Q: The target is a DUF6616 family protein from an unclassified Methylobacterium: MSHYLIELYTAKPAWLALSQDEREHFLSAIDSAMPLLSKAGVEPMTFGRVDPSQRHPASHSFYAVWRCRDEAALEALVSGIAQSGWHDHFDTINACGEGVGLIDHLSQLGDLA

The starting antibody Fv, with heavy (HC) and light (LC) chains each numbered sequentially, is: VH: EVQLVQSGAEVKKPGASVKVSCKASGYSFSPLIMHWVRQAPGQGLEWMGRIFFPFDDTNYAQKFQGRVTMTRDTSISTAYMELSRLRSDDTAVYYCARINLDYWGQGTLVTVSS VL: QSVLTQPPSVSEAPRQRVTISCSGSSSNIGRLNIHWYQQLPGKAPKLLIYYANKRPAGVSDRFSGSKSGTSASLAISGLQSEDEADYYCAALDKSDGTVVFGGGTKLTVL

A: All structures and binding effects discussed here are computed predictions, not measurements.

Q: What happens with HC I33L and LC S95E?

A: HC I33 rests against target L36, while LC S95 grazes target P35 and L36. The calculation favors this design, making it the incumbent. HC L33 only brushes target L36, but LC E95 makes a backbone hydrogen bond with target K39. HC R50 no longer sits close to that lysine, and HC F52 gains target A33. Less charge repulsion may contribute, though neither swap is tested alone.

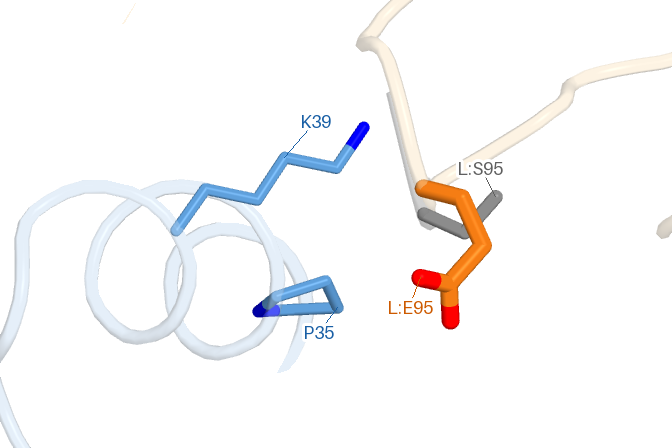
LC S95E is shown near target P35 and K39, with the old side chain gray, the new one orange and target residues blue. Only one of the repeated predictions is pictured each time, with dashes for its possible hydrogen bonds; the description keeps to bonds found in a majority of the models.

Q: What about HC Y27L with LC Y50L?

A: HC Y27 has no consistent target contact, and LC Y50 hydrogen-bonds to target E24. Predicted affinity is lower, so the incumbent stays. HC L27 also finds no partner, and LC L50 merely skims target S28. Leucine lacks tyrosine's hydroxyl, so the lost hydrogen bond is a plausible cost.

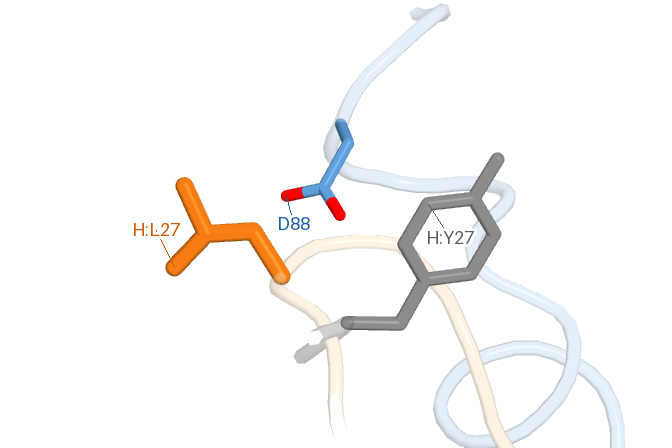
HC Y27L is shown with target D88, the old binder laid onto the new pose.

Q: And HC F29Y with HC P54Y?

A: HC F29 lightly touches target Q83, S84 and G85, and HC P54 lies against target G80. The design is strongly disfavored by the calculation and is dropped. It has no reliable modelled placement, so its contacts are unknown. Tyrosine may be too large where proline approaches the helix so closely.

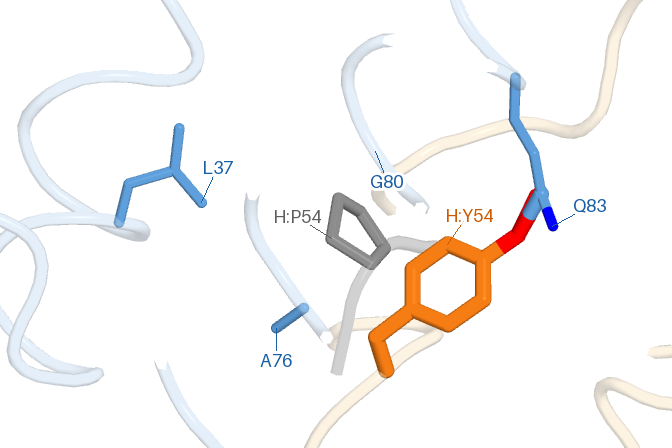
HC P54Y is shown with target L37, A76, G80 and Q83.

Q: How do HC F52W and LC D96F fare?

A: HC F52 covers target A33, L36 and L37, while LC D96 brushes target L36 and K39. The pair is expected to hurt greatly, and the incumbent stands. The binding arrangement becomes uncertain. Both swaps add bulk near target L36, so crowding is one possible cause.

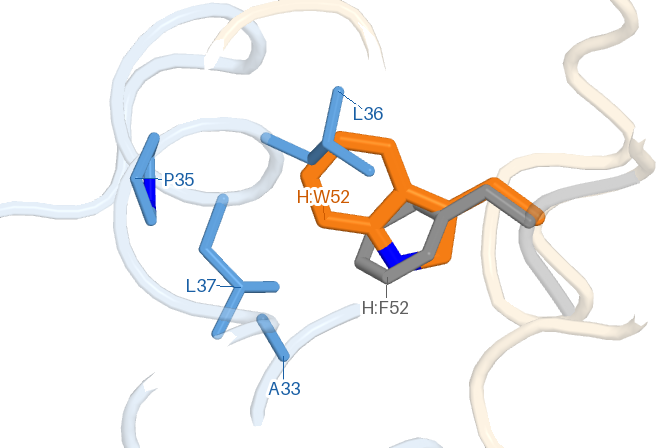
HC F52W is laid onto the earlier design's pose beside target A33, P35, L36 and L37.

Q: What comes of HC F29I, HC N100R and HC Y103H?

A: HC F29 skims target Q83 through G85, HC N100 hydrogen-bonds to target S28 and S32, and HC Y103 leans on target H25. Predicted affinity is far lower, and none is kept. No trustworthy complex emerges. Long arginine may not fit where asparagine meets the serines, but the other swaps could matter as much.

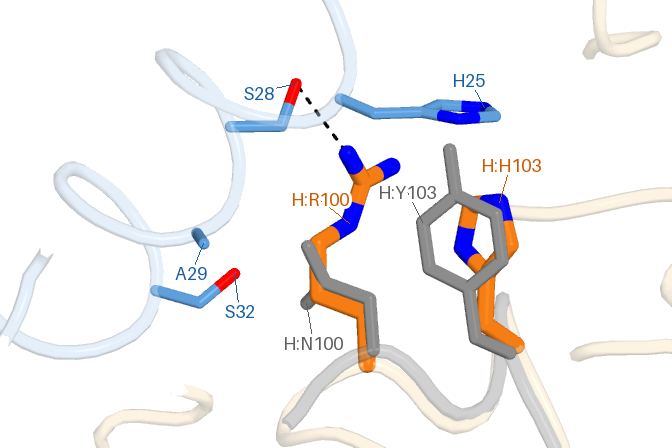
HC N100R and HC Y103H are shown with target H25, S28, A29 and S32.

Q: What about HC L32S, HC R98H and LC Y50F?

A: HC L32 contacts target A29 and S84, HC R98 hydrogen-bonds to the backbone of target H25, and LC Y50 to target E24. The calculation strongly disfavors this design, leaving the incumbent in place. LC F50 lies against target E24 and H25, but HC S32 and HC H98 hold no steady contact. Contacts with target G80 and Q83 also disappear, suggesting that the heavy chain's losses outweigh the gains elsewhere.

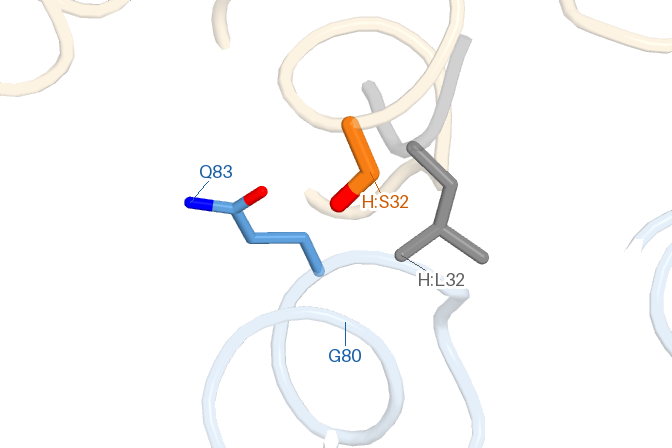
HC L32S is shown with target G80 and Q83, the old binder laid onto the new pose.

Q: And HC P31I, LC G30D and LC P56L?

A: Neither HC P31 nor LC G30 steadily touches the target, and LC P56 just reaches target D21. Predicted affinity is higher, and all three join the incumbent. LC L56 now presses against target H25, HC I31 grazes target Q83, and LC D30 has no partner. HC S30 gains a hydrogen bond to the backbone of target S84, and HC L32 trades target A29 for G80 and Q83, although HC R98 loses its hydrogen bond. Replacing the prolines may let both loops settle more closely.

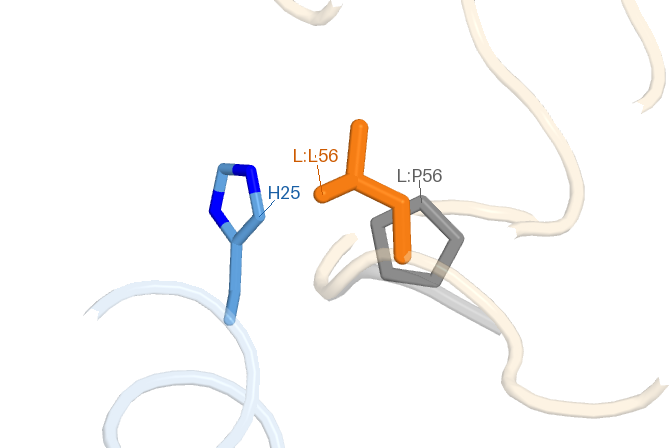
LC P56L is shown with target H25, the old binder laid onto the new pose.

Q: How do HC S30T, HC N100I and LC G97L fare?

A: HC S30 hydrogen-bonds to the backbone of target S84, HC N100 bonds to target S28 and S32, and LC G97 is in faint contact with target L36. The swaps are expected to help and are carried forward. HC T30 hydrogen-bonds to the backbone of target Q83 and G85, HC I100 meets target A29, and LC L97 covers target S32. Added nonpolar packing plausibly outweighs losing asparagine's hydrogen bonds and the salt bridge between LC K94 and target D31.

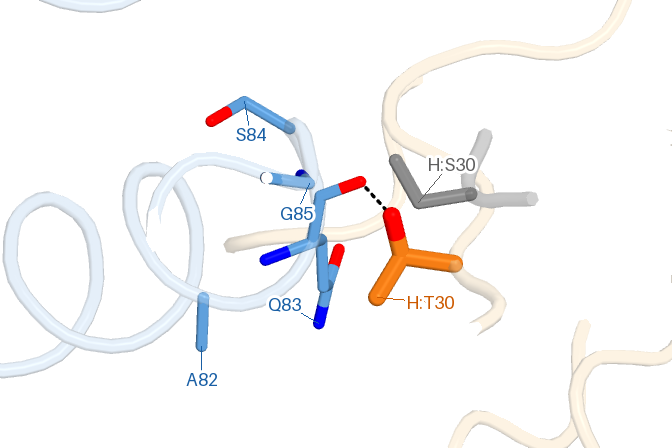
HC S30T is shown with target A82, Q83, S84 and G85.

Q: What happens with HC L32P, HC F55T and LC I29L?

A: HC L32 touches target A33, G80 and Q83, HC F55 spans target L36, A40 and A76, and LC I29 has no regular contact. Predicted affinity is about the same, so the incumbent remains. HC P32 sits against target Q83 and S84, HC T55 only brushes target A40 and A76, and LC L29 stays uninvolved. The packing of HC F55 may be dispensable, unless opposing effects cancel.

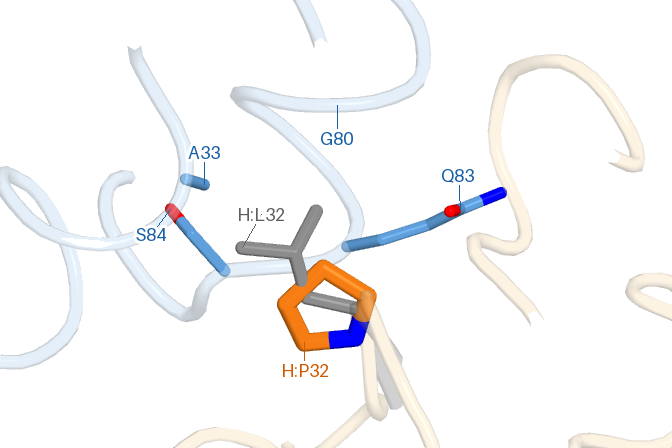
HC L32P is shown with target A33, G80, Q83 and S84.

Q: What about HC R50W with HC F52M?

A: Both old residues contact target L36, and HC F52 also reaches target A33 and L37. The design is disfavored by the calculation and set aside. Both new residues pack only against target L36, and the salt bridge from HC D57 to target K39 is lost. Flexible methionine probably covers this hydrophobic patch less well than a flat ring.

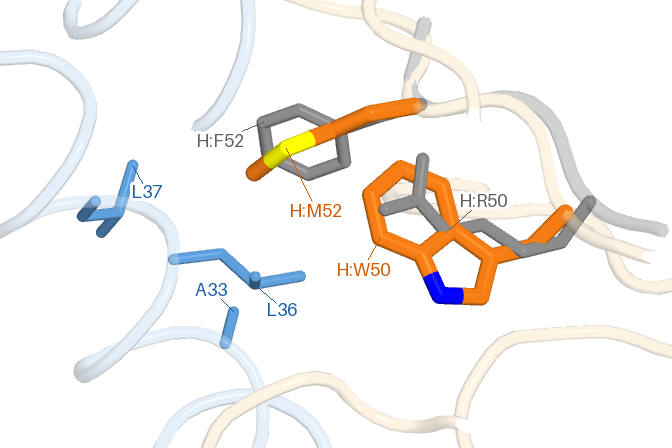
HC F52M and HC R50W are shown with target A33, L36 and L37.

Q: And HC I31P, LC L97F and LC V99A?

A: HC I31 grazes target Q83, LC L97 rests on target S32, and LC V99 has no steady partner. Predicted affinity is much lower, so the incumbent holds. LC F97 spreads over target S32, A33 and L36, while contacts at the other swapped positions are unchanged. However, HC F52 loses target A33 and HC I100 loses target A29. The new ring may displace its neighbors, or proline may constrain its loop.

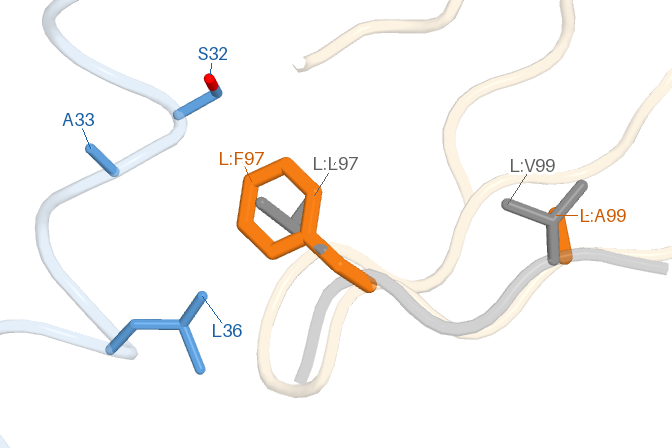
LC L97F and LC V99A are shown with target S32, A33 and L36.

Q: What does HC I31P do alongside HC I100D?

A: HC I31 lightly touches target Q83, and HC I100 sits against target A29. This pair is expected to hurt substantially and is not kept. HC D100 hydrogen-bonds to target H25, but HC Y103 loses that histidine, and HC T30 loses its bond to target Q83. Putting a charge beside nonpolar alanine may be costly. HC I31P is also suspect, since it appears in this design and the previous one.

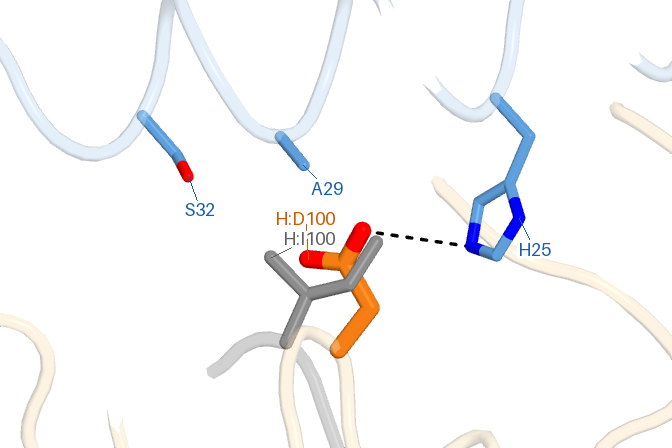
HC I100D is shown with target H25, A29 and S32.

Q: How about HC F52L with LC K94R?

A: HC F52 lies across target A33, L36 and L37, while LC K94 skims target S32 and P35. The calculation heavily disfavors the design, and the incumbent stays. HC L52 retains only target L36, LC R94 hardly reaches target P35, and the HC D57 salt bridge disappears again. Hydrophobicity alone seems insufficient to replace phenylalanine's shape.

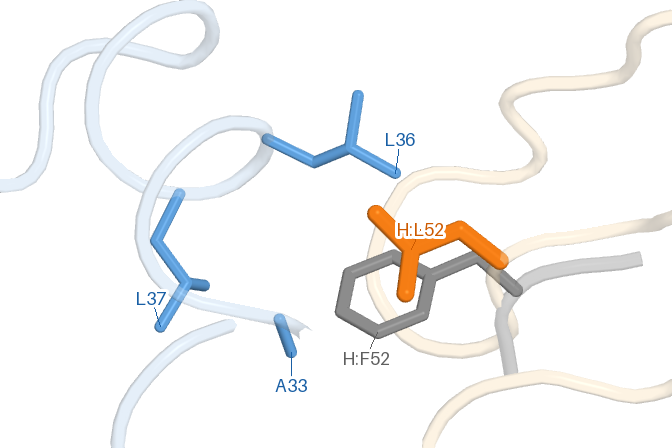
HC F52L is shown with target A33, L36 and L37.

Q: What comes of HC F55T with LC V99A?

A: HC F55 contacts target L36, A40 and A76, and LC V99 has no consistent contact. Predicted affinity is higher, and this becomes the incumbent. HC T55 just brushes target A40 and A76, and LC A99 still has no partner. The contacts do not explain the gain.

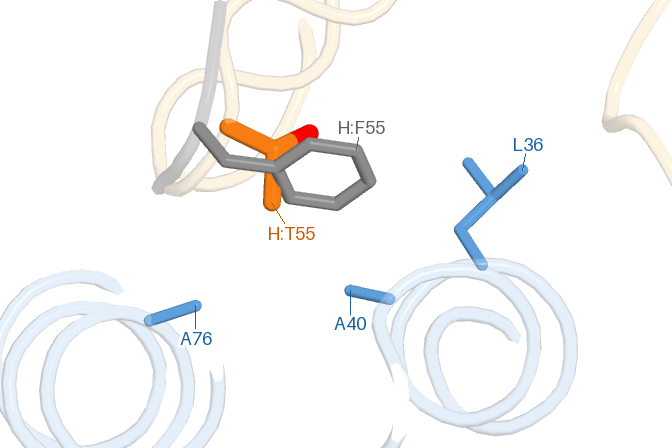
HC F55T is shown with target L36, A40 and A76.

Q: And HC S28V with HC F52S?

A: HC S28 hydrogen-bonds to target D88, and HC F52 covers target A33, L36 and L37. The swaps are expected to hurt greatly and are discarded. HC V28 has no steady contact, and HC S52 scarcely reaches target L36. Losing the hydroxyl at one site and the ring at the other probably removes both polar and hydrophobic support.

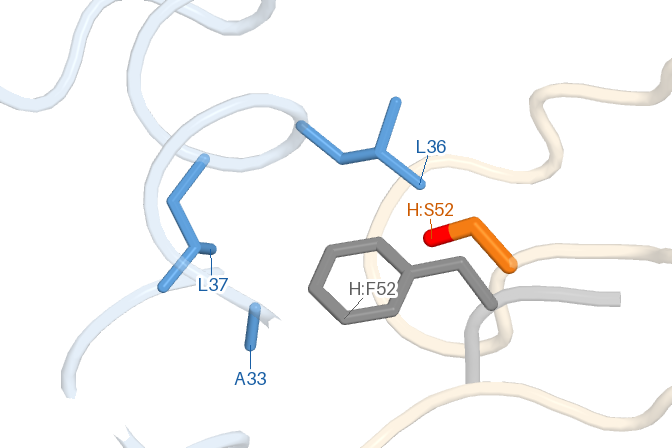
HC F52S is shown with target A33, L36 and L37.

Q: Which design is best overall?

A: It is the incumbent carrying HC S30T, P31I, I33L, F55T and N100I, with LC G30D, P56L, S95E, G97L and V99A: VH: EVQLVQSGAEVKKPGASVKVSCKASGYSFTILLMHWVRQAPGQGLEWMGRIFFPTDDTNYAQKFQGRVTMTRDTSISTAYMELSRLRSDDTAVYYCARIILDYWGQGTLVTVSS VL: QSVLTQPPSVSEAPRQRVTISCSGSSSNIDRLNIHWYQQLPGKAPKLLIYYANKRLAGVSDRFSGSKSGTSASLAISGLQSEDEADYYCAALDKEDLTAVFGGGTKLTVL

Its predicted affinity is far higher than the starting design's, and its interface is modelled with confidence.

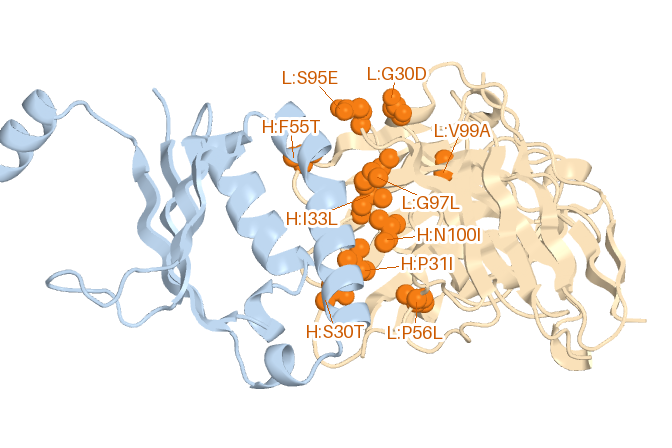
The final complex shows the target in pale blue and the binder in pale orange, with side chains that differ from the start as orange spheres.

Q: What does this target want from a binder?

A: The predictions favor closely fitted nonpolar side chains along its helices. Phenylalanine at HC 52 covers target A33, L36 and L37, and every design replacing it is disfavored, though each carries another swap. Around it, HC I100 meets target A29, LC L97 covers target S32 and L36, and HC L32 and compact HC P54 approach target G80.

At the edges, they favor small hydroxyl residues, with HC S28 facing target D88 and HC T30 beside target S84 and G85. Complementary charges pair HC D57 with target K39 and LC K54 with target E24. Target H25 takes packing from HC Y103 and LC L56, and hydrogen bonds from HC D102 and LC Y50.

The predictions argue against proline at HC 31, charge at HC 100, serine at HC 32 and large aromatic rings at HC 54 or LC 97, although each warning rests on swaps made in combination.